# Binder replacements against a MarR family protein

Target, a MarR family protein: MNYLKVITDKELSQSEKILMIYFLHHYKSSGISTSYKRISEELNITKPTLIKAIKGLEDKGIIRKENNTNILGGVGVNTYKVITNKYL

Starting binder: SDEIEELEEQLVLVVEQMGRDGVDFVRSVDRRRQKGGKKDDDDEEEDELRDLKQQIRLYGLVIDIIRDEIDELMREEEEEGEESDEEEELDA

A model of the two together, with the target as the first chain:
């Protein structure tokens, strides 16, 4: 994991950098399954800030959000996949 | 221990980059003091300081994460080494 490349990426906002550091720290090739509440609490950011950061990373083609809430029983749980190789 | 070495190398690189950003800021301030500008230079300096503070917070977050990952791996290797040595001696 290359955290320094995240910190120095001028295309990312501060909130996007914080969130990307979180996804690299918890990285799994199968994706990271977690809730907005858990991310917000661990990173100490508000849900609106988190949602905006998620959208920003998705729009840049860095992550993909997959909503799996009703198939395997996890309500409010999303799976996030890191789809870029830039920081790996 | 290959994982620990990789993390230690990245930790050094992160600290080095943080130092370079600090030096770059100091050079910027020194240039402005030589020119003696006031209003526009003050606004630019405030923006640069705010950007540097934001970057330092990110460096700090990553430094803490890497140190915690190293400490966890060192603890795990110490525990695994002790258990493995005891089991091998009994079997041999």
């Amino acid at each position: 994991m290359n955290y320094l490349k995240v910190i120095t990426d001028k295309e990312l906002s501060q909130s996007e950098k914080i969130l990307m550091i979180y996804f690299l720290h918890h990285y799994k090739s199968s994706g990271i399954s977690t809730s907005y509440k858990r991310i917000s609490e661990e990173l100490n950011i508000t849900k609106p800030t988190l949602i905006k950061a998620i959208k920003g990373l998705e729009d840049k083609g860095i992550i993909r959000k997959e909503n799996n809430t009703n198939i395997l029983g996890g309500v409010g749980v999303n799976t996030y996949k890191v789809i870029t190789n830039k920081y790996l | 221990s290959d994982e620990i070495e990789e993390l230690e190398e990245q930790l050094v690189l992160v600290v080095e980059q943080m130092g370079r950003d600090g030096v770059d800021f100091v050079r910027s301030v020194d240039r402005r003091r030589q020119k003696g500008g006031k209003k526009d230079d003050d606004d630019e300096e405030e923006d640069e300081l705010r950007d540097l503070k934001q970057q330092i917070r990110l460096y700090g977050l990553v430094i803490d994460i890497i140190r915690d990952e190293i400490d966890e791996l060192m603890r795990e290797e110490e525990e695994e080494g002790e258990e493995s040595d005891e089991e091998e001696e009994l079997d041999a």

All structures and outcomes here are computed, and none has been tested by experiment.

## Candidate 1: I65A

Problem: Does I65A, in the binder's second helix, help or hurt?

Solution: It helps, according to the prediction, and this candidate becomes the working design. Binder I65 rests against target H25, while the smaller A65 meets both H25 and Y3. On the first helix, binder L7 gains contact with target Y3, and Q10 and L13 with target L4, although Q17, Q54 and Q55 each give up a contact. A methyl group may let the helix settle closer to the target's rings.

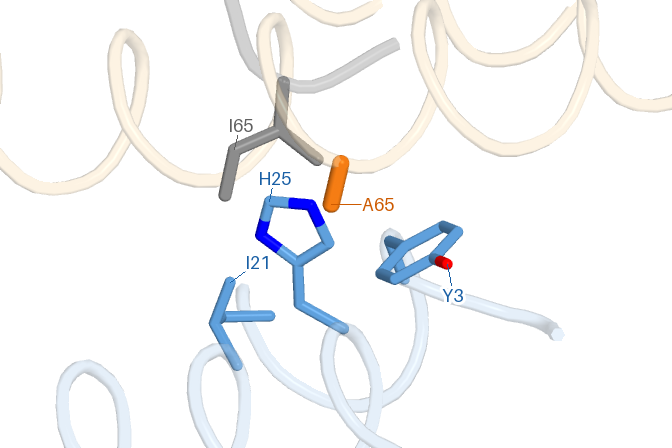
I65A beside target Y3, I21 and H25, with the old side chain gray, the new one orange and target residues blue. In every panel, a dashed line is a polar contact in that particular model; the discussion ignores those that don't recur across predictions.

## Candidate 2: M18R, R57I, D64V

Problem: Should M18R, R57I and D64V go into an affinity-maturation round?

Solution: No; they seem to undermine predicted binding severely. Binder R57, in the second helix, hydrogen-bonds to the backbone of target E42 and L43. Isoleucine's side chain cannot do this, and I57 finds no lasting partner. Binder position 18 has no stable target contact either way, and position 64 only grazes target H25. Losing the arginine is a plausible cause, but it is not tested alone.

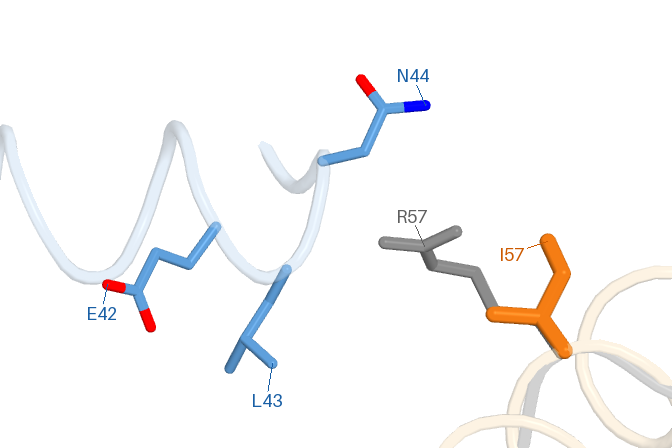
R57I near target E42, L43 and N44.

## Candidate 3: Q10T, D68R, E69W

Problem: Estimate whether Q10T, D68R and E69W improve, impair or maintain binding.

Solution: They likely impair it, by a large predicted margin, and the binder shifts position. Binder T10 touches target Y3 but lacks the glutamine's hydrogen bonds to the M1 and Y3 backbone. Binder R68 trades a bond to target H25 for one to the E42 backbone. Binder W69 abandons bonds to target M1 and Y3, lying against I21, Y22, H25 and L43 and bonding to E42. The new contacts apparently cannot make up for the original polar ones.

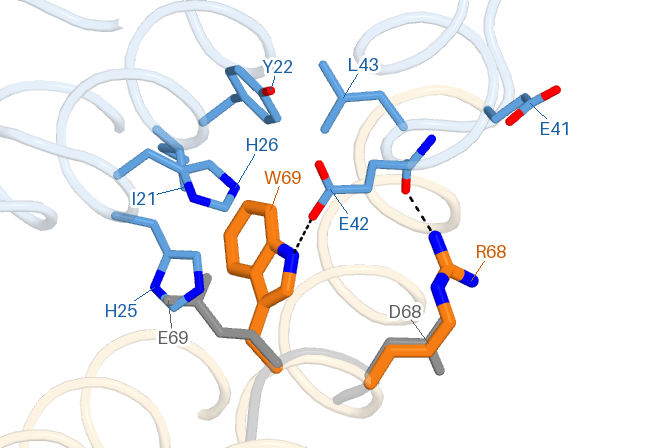
E69W and D68R near target I21, Y22, H25, E42 and L43, with the old binder laid onto the new pose.

## Candidate 4: A65S

Problem: Could you say whether A65S is likely to hurt the interaction with the target?

Solution: Yes, the prediction is that it hurts a great deal. Binder S65 meets target Y3 and H25 just as alanine does, but binder L7 loses target Y3, and Q10 and V14 stop leaning on target L4, with V14 meeting I7 instead. A hydroxyl may be costly to bury here, and serine favors helices less than alanine. Taken with the isoleucine result, this suggests the position should be both small and nonpolar.

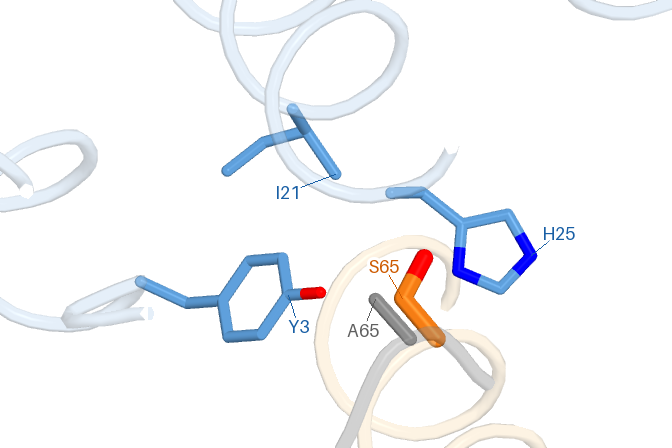
A65S beside target Y3, I21 and H25.

## Candidate 5: L7A, R57I, L58G

Problem: Do L7A, R57I and L58G help or hurt?

Solution: They hurt badly in the model, which cannot place the binder reliably. In the working design, binder L7 touches target Y3, R57 bonds to the target's E42 and L43 backbone, and L58 lies against target K17 and I18. The replacements strip away nonpolar surface and hydrogen-bond donors, and glycine may also loosen the second helix. Their separate effects are unknown.

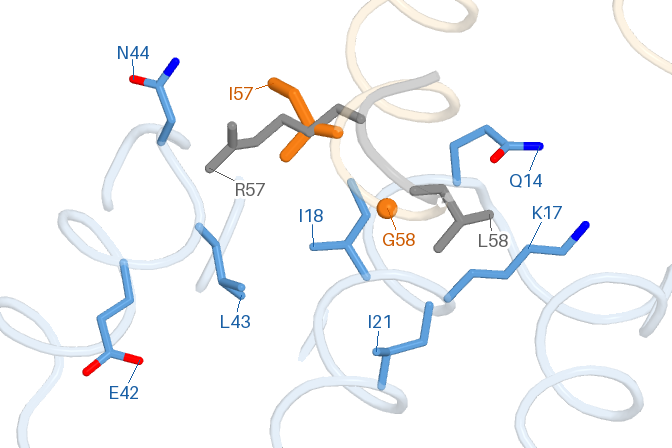
L58G and R57I near target K17, I18, E42 and L43.

## Candidate 6: Q10R, L13Y, L61F

Problem: Are Q10R, L13Y and L61F worth taking into affinity maturation?

Solution: No; predicted binding is far poorer, and no dependable bound arrangement emerges. Binder Q10 ordinarily bonds to the backbone at the start of the target chain, with L13 against target L4 and L61 against target I18 and L43. All three replacements are bulkier, so crowding is a reasonable guess.

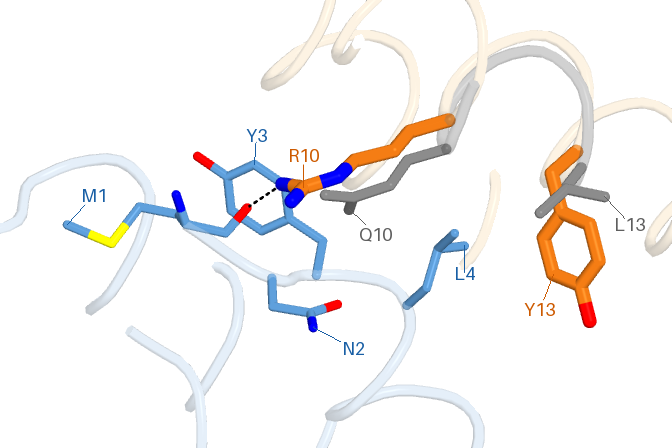
Q10R and L13Y near target M1, N2, Y3 and L4.

## Candidate 7: I66F

Problem: Is I66F likely to improve, impair or maintain binding?

Solution: It likely impairs it greatly, as the prediction no longer settles on a complex. Binder I66, in the second helix, sits against target Y3. Phenylalanine is also hydrophobic, but its broad, rigid ring may not fit the same space. An aromatic neighbor on the target does not guarantee room for stacking.

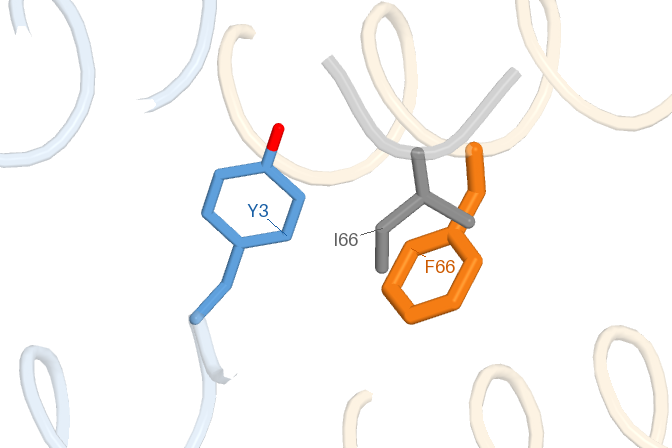
I66F beside target Y3.

## Candidate 8: Q10P

Problem: Would you expect Q10P to hurt the interaction?

Solution: Yes, it is predicted to hurt severely, leaving the binder's placement uncertain. Binder Q10 bonds to the backbone of target M1 and Y3 and touches N2 and L4. Proline has no side-chain amide for those bonds and tends to disrupt helices. Either could explain the result.

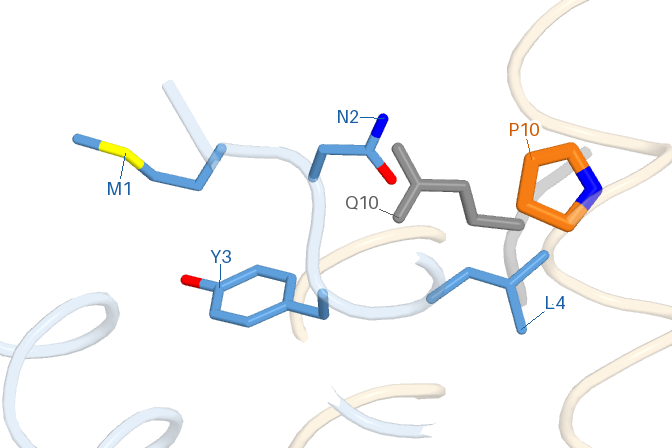
Q10P near target M1, N2, Y3 and L4.

## Candidate 9: L13I, L58V, I66Y

Problem: Do L13I, L58V and I66Y help or hurt?

Solution: They hurt substantially in the prediction, which yields no trustworthy complex. The original binder residues cover target L4 (L13), K17 and I18 (L58), and Y3 (I66). Isoleucine and valine branch close to the backbone and may not reproduce leucine's fit. Tyrosine again puts a ring at position 66, echoing I66F, though any of the three could contribute.

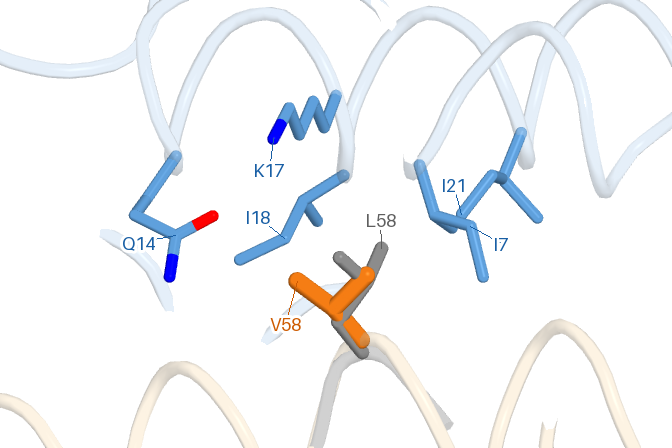
L58V near target I7, Q14, K17, I18 and I21.

## Candidate 10: Q55W, L58E, I66V

Problem: Should Q55W, L58E and I66V advance to affinity maturation?

Solution: No; they seem very damaging to modelled binding, and the binder finds no convincing position. Tryptophan displaces binder Q55, which bonds to target Q14, and valine shortens the side chain facing target Y3. Binder E58 might seem a partner for target K17, but the leucine it replaces also covers target I18, where a charge is probably unwelcome.

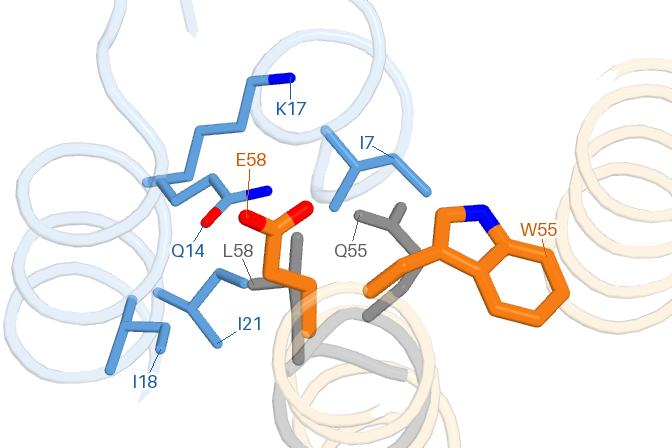
L58E and Q55W near target I7, Q14, K17, I18 and I21.

## Candidate 11: Q10R, L61Q, I66T

Problem: Estimate the effect of Q10R, L61Q and I66T on binding.

Solution: They likely impair it heavily, with no reliable docking predicted. Binder Q10, with its bonds to the target backbone, again gives way to a longer, charged residue. Binder L61 and I66 become polar where they had met target I18, L43 and Y3. Burying polar groups there may be costly, but no single replacement can be blamed.

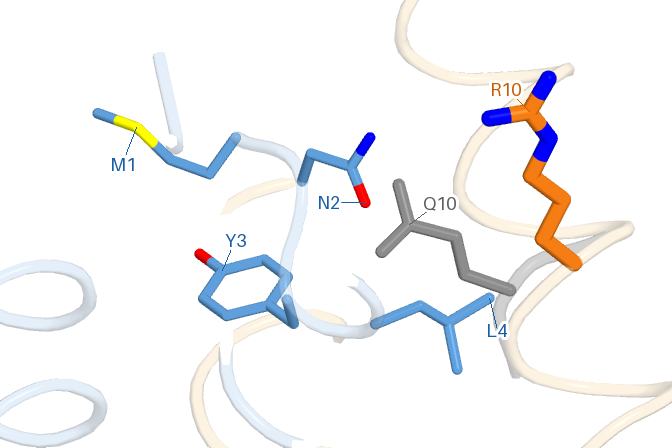
Q10R near target M1, N2, Y3 and L4, with the variant laid onto the earlier design's pose.

## Candidate 12: L58F

Problem: Could you tell whether L58F is likely to hurt the interaction?

Solution: Yes, it likely hurts, a clear though less drastic predicted decline. Binder F58 keeps leucine's contacts with target K17 and I18 and adds I7. Binder V14 also reaches target I7, and R57 touches target N44. However, binder L7 loses target Y3, and Q10 and V14 no longer rest on target L4. The ring may fit locally at the expense of the first helix.

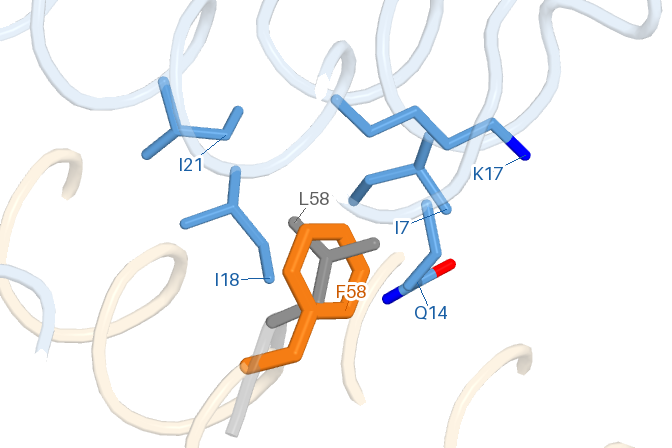
L58F among target I7, Q14, K17, I18 and I21.

## Candidate 13: R57K, I66V, D68E

Problem: Do R57K, I66V and D68E help or hurt?

Solution: They hurt, and the predicted drop is large. Binder K57 bonds to the backbone of target N44 instead of E42 and L43. Binder V66 still meets target Y3, and E68 keeps the bond to target H25 but not aspartate's snug contact. The first helix loses contacts with target Y3 and L4 while gaining I7. Each replacement is chemically conservative, so exact length and shape seem to matter.

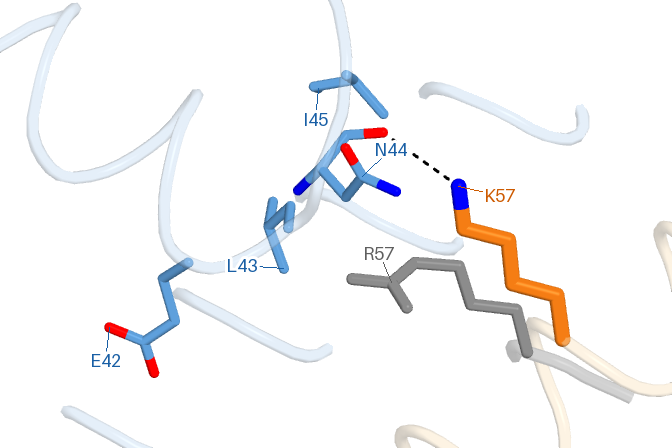
R57K near target E42, L43, N44 and I45.

## Candidate 14: D51E, Q54L, V62A

Problem: Should D51E, Q54L and V62A go into an affinity-maturation round?

Solution: Yes; they seem to boost predicted binding, and this candidate becomes the working design. All lie in the binder's second helix. Position 51 makes no lasting target contact before or after. Binder L54 exchanges a backbone hydrogen bond with target Q14 for nonpolar contact with Q14 and I18. Binder A62 keeps target I21 but releases Y3 and I7.

Binder V14 and L58 now reach target I7, and Q17 meets target T8, while binder L7, Q55 and L61 each lose a contact. Added nonpolar surface at 54 and less bulk at 62 may seat the helices better, but the credit belongs to the set.

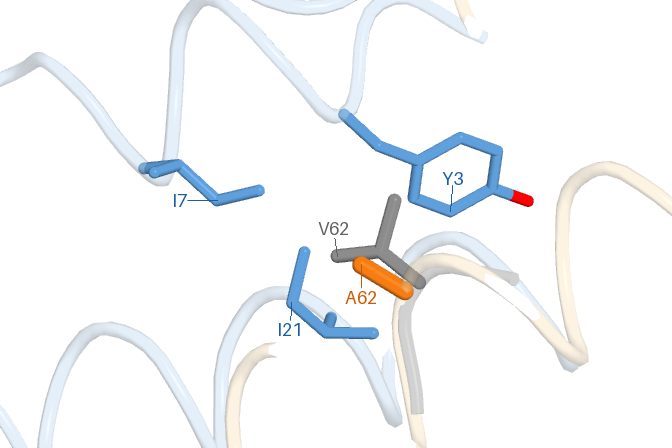
V62A near target Y3, I7 and I21.

## Candidate 15: E8K, D64V, E69Q

Problem: Estimate whether E8K, D64V and E69Q improve, impair or maintain binding.

Solution: They likely impair it, a plain loss in the prediction. Binder position 8 stays clear of the target, and V64 merely brushes target H25. Binder Q69 retains glutamate's contact with target M1 and its bond to Y3, but no longer lies against Y3. The first helix also loses some contact with target L4 and T8. All three replacements remove negative charge, which may matter, though the contacts do not settle the cause.

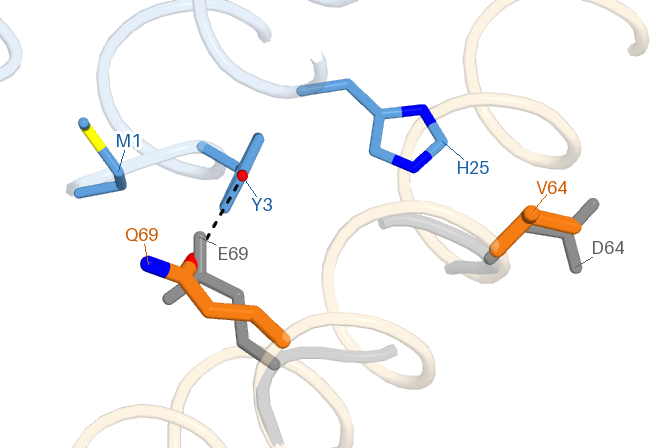
E69Q and D64V near target M1, Y3 and H25.

## Candidate 16: L13F, L61V, D68R

Problem: Would you expect L13F, L61V and D68R to hurt the interaction?

Solution: Yes, they are predicted to hurt a lot. Binder F13 still meets target L4, and V61 keeps target L43 while adding I21. Binder R68 touches target H25 but loses aspartate's hydrogen bond to it. Contacts elsewhere are reshuffled, with binder V14, Q17 and Y59 losing target L4, T8 and I7, respectively. Both candidates carrying D68R lose the H25 bond and fare poorly, which suggests its value without isolating it.

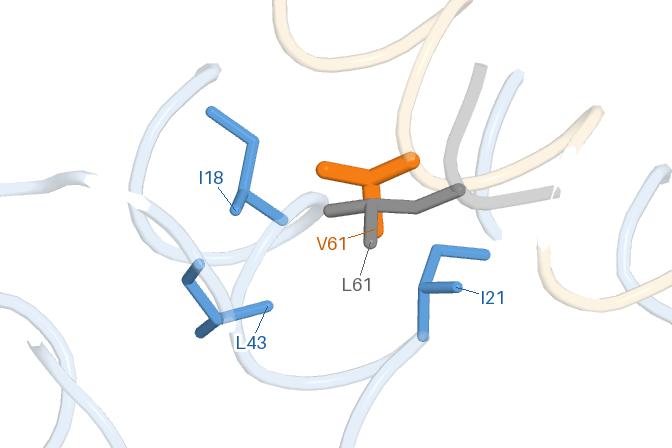
L61V near target I18, I21 and L43.

## Candidate 17: Q10W, L61W, E69I

Problem: Do Q10W, L61W and E69I help or hurt?

Solution: They hurt severely in the model, which offers no credible binding position. The replacements remove the glutamine at binder position 10 that bonds to the target's M1, Y3 and L4 backbone, and the glutamate at 69 that bonds to target Y3. Tryptophan may also be too large where binder L61 meets target L43.

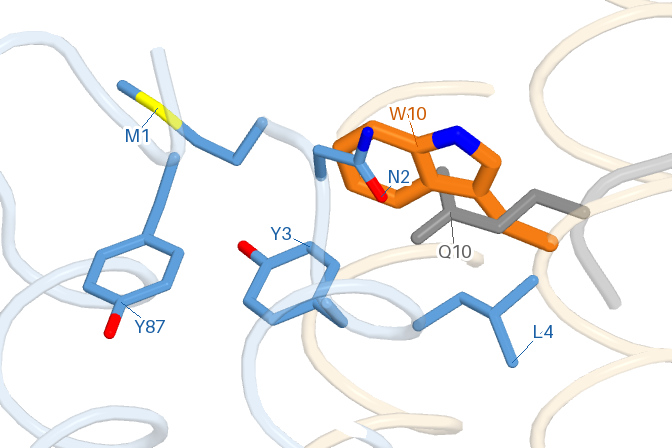
Q10W near target M1, N2, Y3, L4 and Y87, with the variant laid onto the earlier design's pose.

## The final design

Candidate 14 is the best overall, carrying D51E, Q54L, V62A and I65A. Its predicted binding is far better than the starting binder's, and its interface is modelled with confidence.

Final binder: SDEIEELEEQLVLVVEQMGRDGVDFVRSVDRRRQKGGKKDDDDEEEDELRELKLQIRLYGLAIDAIRDEIDELMREEEEEGEESDEEEELDA

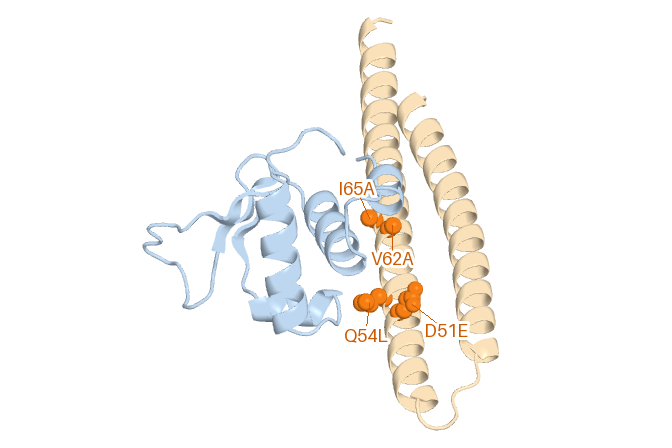
The whole final complex, with the target pale blue, the binder pale orange and side chains that differ from the start as orange spheres.

## What this target wants

The predictions favor a close-fitting nonpolar center. Binder L54, L58, Y59 and L61 cover target I7, Q14, K17, I18 and L43, while L13 and V14 meet L4 and I66 meets Y3. Alanine is favored at binder position 65, facing target Y3 and H25. It also suits position 62, facing I21, although A62 and L54 are only tested within a set.

Around this center, the predictions favor keeping the polar partners: binder Q10 for the backbone at the target's start, R57 for the L43 and N44 backbone, D68 for H25 and E69 for Y3. The evidence for the last three comes only from combined replacements.

They disfavor phenylalanine at binder positions 58 and 66, serine or the bulkier isoleucine at 65, and proline at 10. Less certainly, they argue against polar residues in the center and against altering the charge or reach of the hydrogen-bonding side chains. A new local contact is no reason to keep a replacement if the first helix loses its hold on target Y3 and L4.